# Shaping a minibinder against a phage tail lysozyme domain-containing protein

The starting design is a helical minibinder of 70 residues that lays its first two helices against a mostly β-strand surface. Its target is a phage tail lysozyme domain-containing protein from Alphaproteobacteria, and the sequence here may be just one domain of it.

Target: MNSYSISWTKEYNGISSSKKINLSDGGKLSHYENSGNWKDSLGNYGTQRCFGTIQINPYKKIEDWKLFCEGMDQDRNNFVLEYFRNTDMEAGTGSYIFIDGTGKWKKFIGTKCNYAITYLDNAMFNFDKCKNN

Starting design: NFTAPGMTDEELAEFLKEAAKTFQRSGLLKHFLRSITGNKNVDAEEFEAFLDSDPDPMAVLERLREIARQ

Backbone model:
């Protein structure tokens, strides 16, 4: 029965914004948020909003990134995501994990997804690939 | 240098090929390539032709690494 994991995709598109504070050492503290609509290859769709902070060191490398998202599907079930970024993520790829969910999303807790994101000004376009065990 | 903790190069290559094809279908490939490689002079039309040939995922990853080094 458990001989293969389920693989699925999600597209999440919307609008982003940020506010930055310049630090005296040349680093930055950024408040980042986005919100928009998503649909996945499992037939689900809904809304999502994300917010958090990004600390950037004087060499333009991200020192710390705390980003969480809350999504809602077509049946008003919710999920919460926690984003992670590796050290060479200047280019907008990374991963996230489902850390909470209601209804069908309860079974997704612990699921890891990879994301790729790009921007046209403040419009963001995001593609995810996820695998359940 | 395109790496991801917890992913092999093969897994990363598969993901990046799929992401590139997704952005190609949405008309955003040029923006994606500039973002992920940091190269403002990327030839998106040439990369589209490359993707249309259905290259091996590892070839896609190596091509992206090449573009990022330019």

On binder helix 1, Phe15, Glu18, Ala19, Thr22 and Phe23 gather around the target's Phe127, with Glu18 also forming a salt bridge to target Lys129. On helix 2, Leu28, His31, Phe32 and Ile36 meet the target's Phe125, Leu120, Ala116 and Ala91, respectively. Binder Met7 reaches from a loop to target Asn114.

Every structure and every statement about binding here comes from computational prediction, with nothing measured. Each trial makes one mutation in the parent, the best design up to that point.

## 1. What does L28F do beside the target's Phe125?

L28F ranks lower than the parent. Leucine and phenylalanine at this helix 2 position both rest against target Phe125, so the larger ring finds no new partner. Binder Leu12 picks up a contact with target Met89, and the contacts offer no clear reason for the drop.

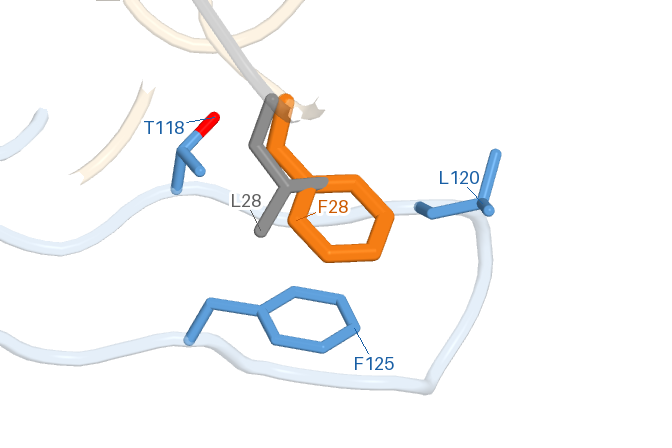
L28F near target Thr118, Leu120 and Phe125, with the old side chain gray, the new one orange and the target's residues blue. Here and below, any dashes link polar atoms that lie close in one sampled model; the text follows the consensus of the predictions, so the two can differ.

## 2. How does F32T fare on helix 2?

The predicted effect of F32T is negative. Binder Phe32 lies against target Ala116, whereas threonine gives that up and hydrogen bonds to target Thr118, through its backbone as well. The new bonds apparently do not repay the loss of a large nonpolar side chain.

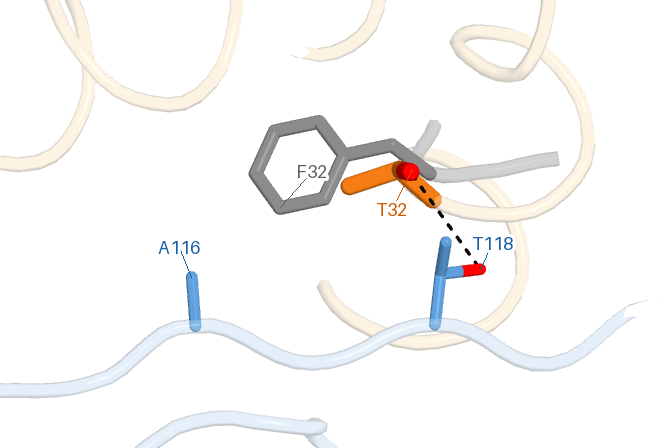
F32T with target Ala116 and Thr118.

## 3. What happens with A19F in helix 1?

A19F is predicted to be severely damaging. The parent's alanine sits against target Phe127, and with phenylalanine there the complex can no longer be modelled reliably. Aromatic rings often pair well, but this spot probably lacks room for another.

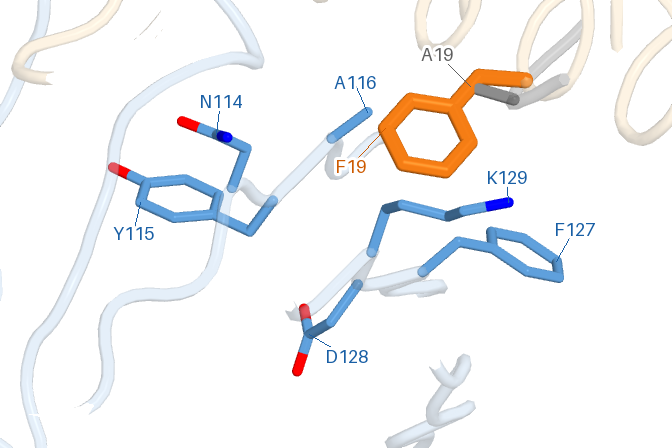
A19F among target Asn114, Tyr115, Ala116, Phe127, Asp128 and Lys129.

## 4. How does a negative charge, A19E, compare?

A19E also ranks far lower, and its placement on the target is uncertain. Glutamate is slimmer than phenylalanine but still much larger than alanine. It would likely crowd target Phe127 while forcing a charge away from water.

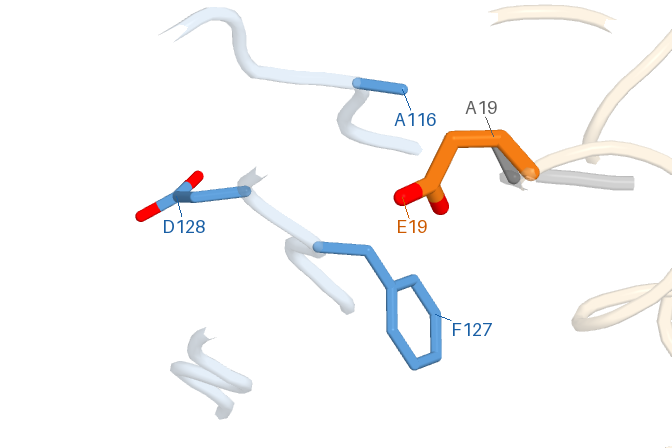
A19E with target Ala116, Phe127 and Asp128.

## 5. What does M7A do in the N-terminal loop?

M7A is computed to be strongly unfavorable. Binder Met7 leans on target Asn114, and shortening it to alanine leaves no trustworthy model of the complex. The long side chain may anchor the loop, though its modest contact hardly explains so large an effect.

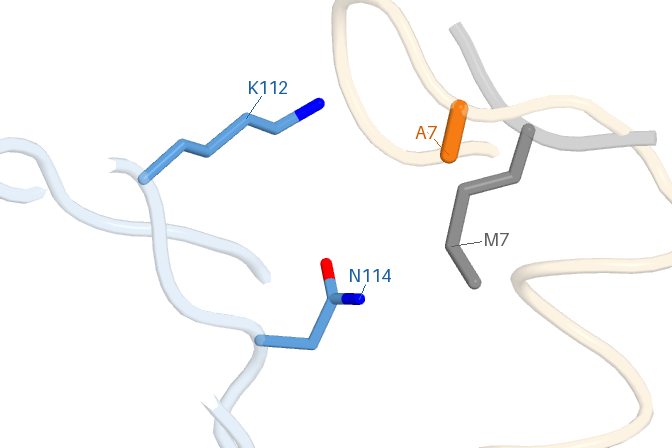
M7A beside target Lys112 and Asn114.

## 6. And a positive charge, A19K?

A19K underperforms badly in silico. The binder again has no dependable position once the small alanine facing target Phe127 is replaced. Since both charges and a nonpolar ring fare alike, size is the likeliest common cause.

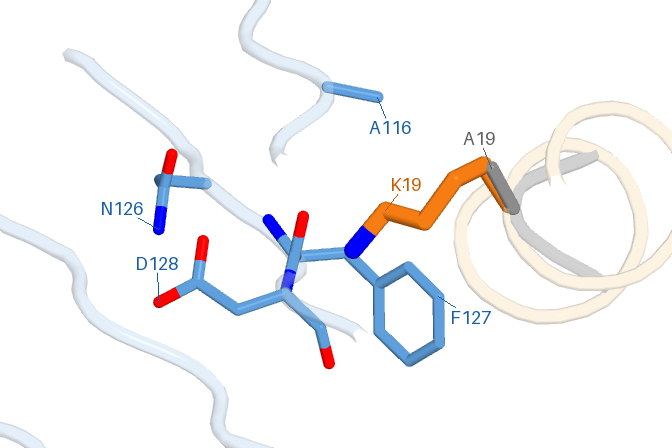
A19K laid onto the earlier design's pose, with target Ala116, Asn126, Phe127 and Asp128.

## 7. What comes of I36K on helix 2?

I36K ranks below the parent. Isoleucine touches target Ala91, while lysine lies along target Thr93 and hydrogen bonds to the backbone of Ala91 and Ile117. Meanwhile, binder His31 loses its backbone hydrogen bond to target Thr118, and binder Phe32 leaves Ala116. The lysine seems to gain its bonds at the expense of its neighbors' fit.

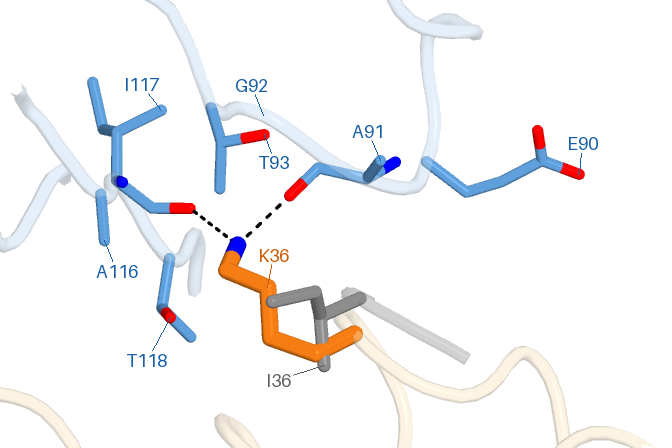
I36K with target Glu90, Ala91, Gly92, Thr93, Ala116, Ile117 and Thr118.

## 8. What does the added hydroxyl of F32Y do?

F32Y is computed to be unfavorable, and the binder's placement becomes doubtful. Tyrosine keeps the ring that meets target Ala116 in the parent, but its hydroxyl needs space and a hydrogen-bonding partner. Together with F32T, this suggests that the position prefers a purely nonpolar side chain.

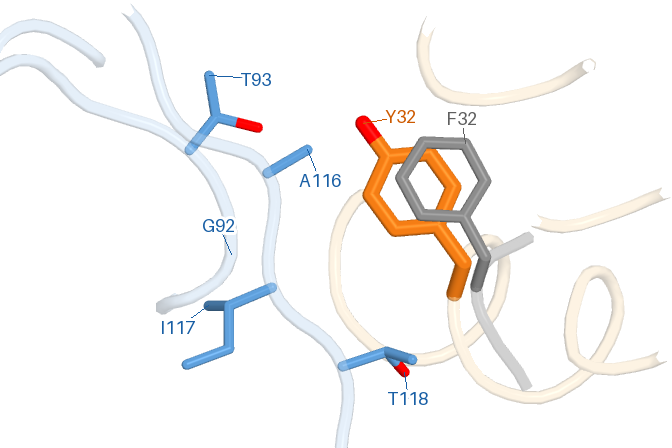
F32Y with target Gly92, Thr93, Ala116, Ile117 and Thr118.

## 9. How does E18T play out next to the target's Lys129?

For E18T, the predicted effect is negative. Binder Glu18 lies against target Phe127 and Lys129 and pairs with the lysine's positive charge. The short, neutral threonine keeps only Phe127. New contacts from binder Phe2 to target Met89 and binder His31 to target Thr118 apparently cannot make up for the lost salt bridge and packing.

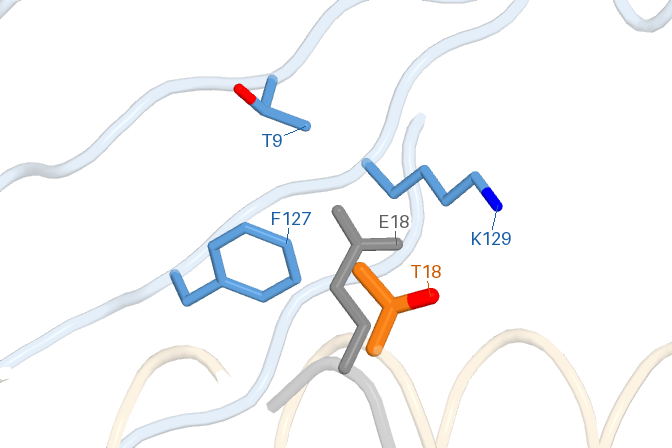
E18T with target Thr9, Phe127 and Lys129.

## 10. What does H31E change on helix 2?

H31E ranks higher and becomes the new parent. Histidine touches target Leu120 and makes a backbone hydrogen bond to Thr118, whereas glutamate simply rests against Thr118. Binder Phe32 also loses its contact with target Ala116. These changes do not explain the gain, and no new salt bridge appears.

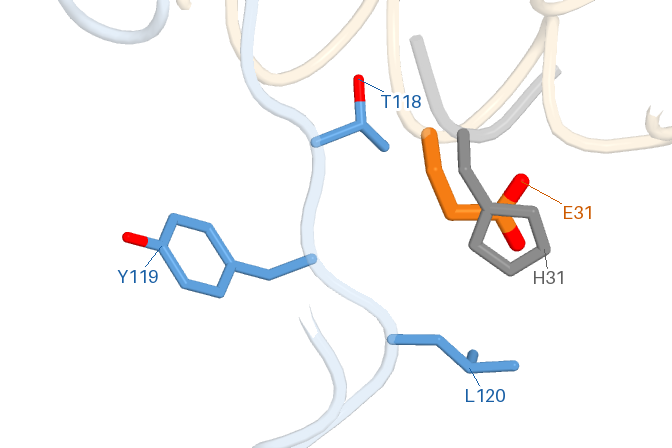
H31E with target Thr118, Tyr119 and Leu120.

## 11. How does A19R fare in the new parent?

A19R is predicted to be highly damaging, with no credible arrangement of the complex. Arginine puts a long, charged side chain where alanine meets target Phe127. Like the other replacements here, it probably takes up too much space for helix 1 to lie close.

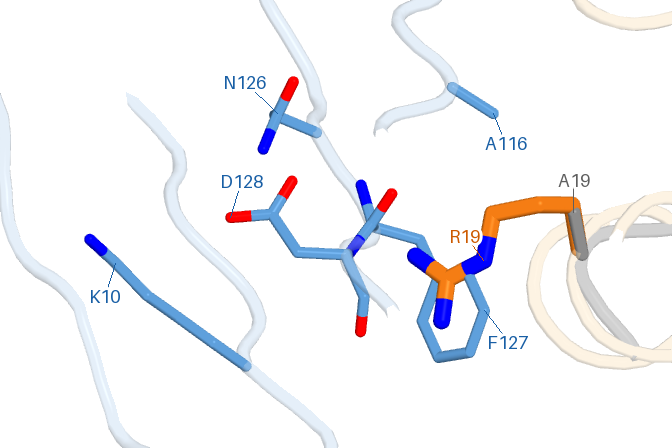
A19R laid onto the earlier design's pose, with target Lys10, Ala116, Asn126, Phe127 and Asp128.

## 12. What does G38E do in the loop after helix 2?

G38E is predicted to be tolerated, with no real gain, so the parent stays. Glycine only grazes target Glu90, and glutamate brings a second negative charge close to it. Any repulsion seems small, perhaps because water screens charges at the rim of the interface.

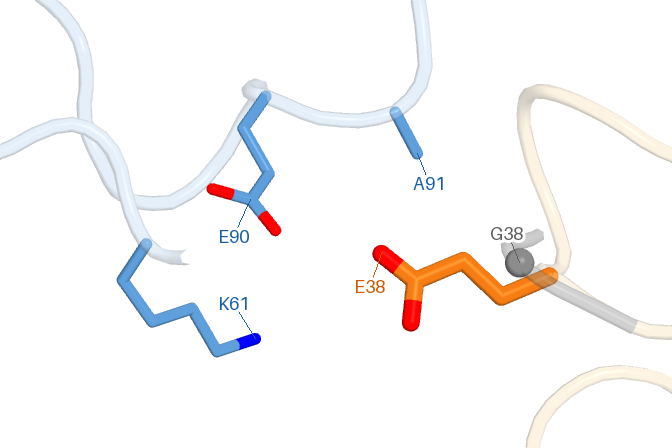
G38E with target Lys61, Glu90 and Ala91.

## 13. What about A4M near the N-terminus?

A4M ranks about level with the parent and is not kept. Alanine at this loop position has no consistent partner, while methionine reaches target Gly94 and Asn114. Extra contact alone is evidently no guarantee of a better prediction.

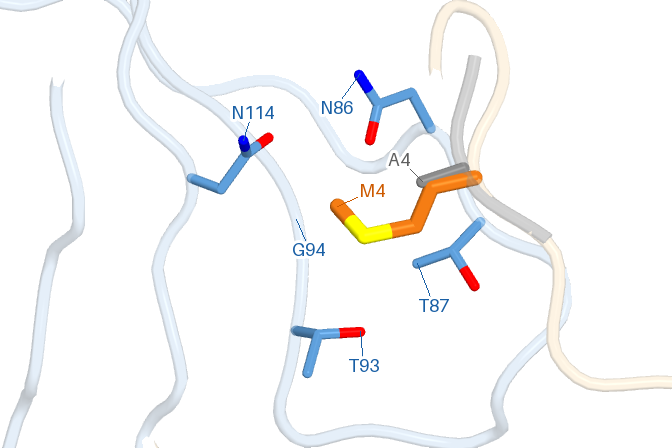
A4M with target Asn86, Thr87, Thr93, Gly94 and Asn114.

## 14. What follows from F23V in helix 1?

The predicted effect of F23V is roughly neutral, and the parent is unchanged. Binder Phe23 spans target Ala116, Thr118, Phe125 and Phe127, while valine just brushes Thr118. Binder Glu31 also loses touch with Thr118, but binder Ser35 gains a hydrogen bond to the backbone of target Tyr119. That bond may compensate in part, though it is surprising that so much packing goes at so little cost.

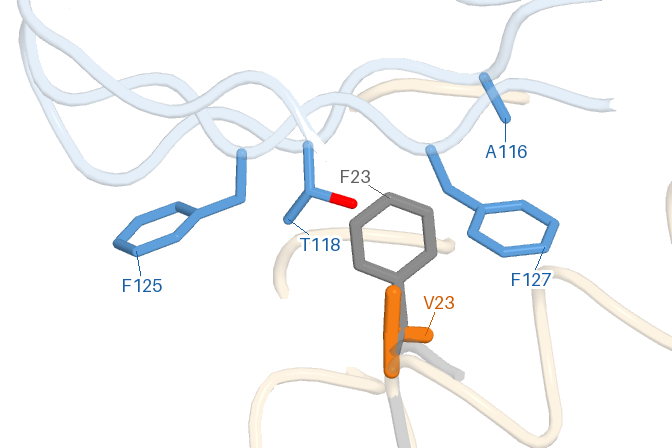
F23V with target Ala116, Thr118, Phe125 and Phe127.

## 15. What does the shorter acid of E11D do?

E11D performs about like the parent in silico and is set aside. Neither glutamate nor aspartate at this helix 1 position holds a steady contact with the target. The charge is also preserved, so little change is to be expected.

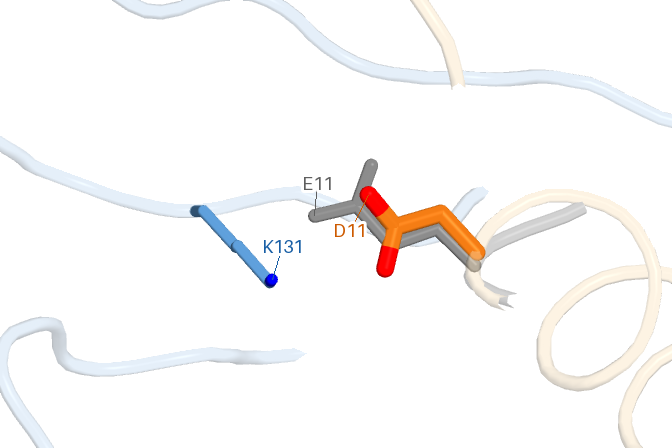
E11D with target Lys131.

## 16. How does T22H sit against the target's Phe127?

T22H outperforms the parent in silico and is carried forward alongside H31E. Threonine touches only target Phe127, and histidine keeps that contact while extending to the target's Glu11. A flat, polar ring plausibly suits a spot between an aromatic and an acidic residue.

The neighbors adjust too, and may contribute. Binder Phe32 gains target Thr118 and binder Ser35 bonds to the backbone of target Tyr119, while binder Phe23 and Glu31 lose Ala116 and Thr118, respectively.

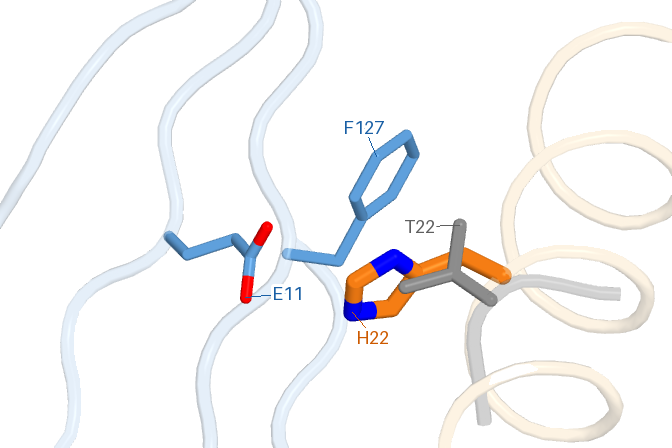
T22H with target Glu11 and Phe127.

## 17. What does F23D do at the aromatic patch?

F23D ranks far below the parent and yields no reliable complex. Here binder Phe23 covers target Thr118, Phe125 and Phe127, a surface with no positive charge to pair with aspartate. Since valine is tolerated in the previous parent, burying a charge is a likelier problem than losing the ring.

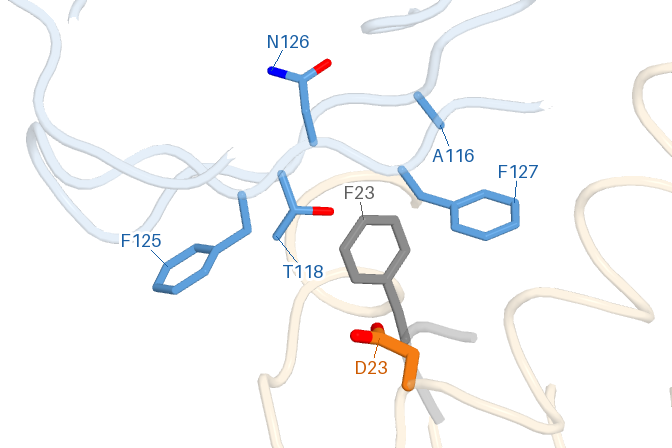
F23D laid onto the earlier design's pose, with target Ala116, Thr118, Phe125, Asn126 and Phe127.

## 18. What does A68M do on helix 4?

A68M is predicted to be advantageous and is kept. Alanine makes no lasting contact with the target, but the longer methionine meets Met89 in a target loop. Binder Phe2 also settles onto target Ile97, Ile99 and Ile109, while binder Ser35 loses its bond to target Tyr119 and binder Ile36 its contact with target Thr93. The added nonpolar packing at both ends of the chain probably outweighs those losses.

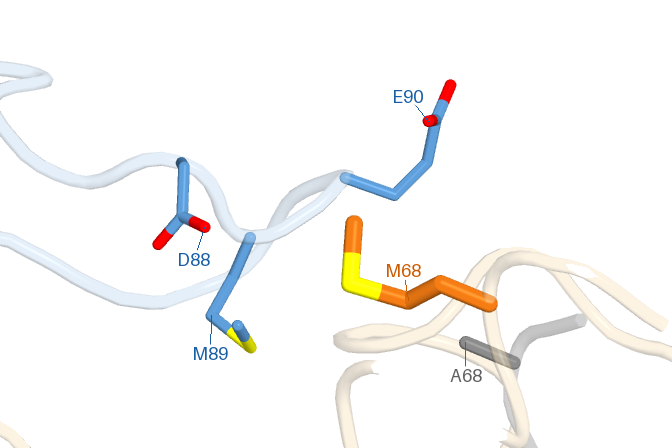
A68M with target Asp88, Met89 and Glu90.

## The resulting design

The best design combines H31E, T22H and A68M. It ranks far higher than the start, and its interface is predicted with confidence.

Final design: NFTAPGMTDEELAEFLKEAAKHFQRSGLLKEFLRSITGNKNVDAEEFEAFLDSDPDPMAVLERLREIMRQ

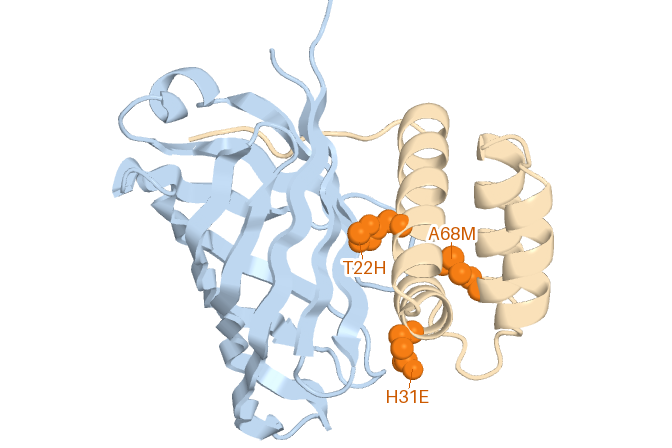
The whole final complex, with the target pale blue, the binder pale orange and the side chains that differ from the start as orange spheres.

## What this target wants from a binder

The predictions favor nonpolar cover over the target's Ala116, Phe125 and Phe127, supplied by binder Phe15, Ala19, Phe23, Leu28 and Phe32. Position 19 does best small, and position 23 nonpolar, though not necessarily aromatic. Leucine is preferred to phenylalanine at 28, and phenylalanine to threonine or tyrosine at 32.

Around that core, they favor Glu18 paired with target Lys129, His22 reaching target Glu11 and Phe127, and glutamate at 31 for reasons that remain unclear. Binder Met7 appears to need its length to reach target Asn114. In the final model, binder Leu16, Ile36 and Met68 surround target Met89, and binder Phe2 covers target Ile97, Ile99 and Ile109. Salt bridges also join binder Glu11 to target Lys112 and binder Arg65 to target Asp88, although these are not tested in the final design.

The changes most strongly disfavored are bulk at position 19, a negative charge at 23 and trimming Met7 to alanine. The predictions also weigh against giving up the Glu18 salt bridge, or trading nonpolar packing for hydrogen bonds at 32 or 36.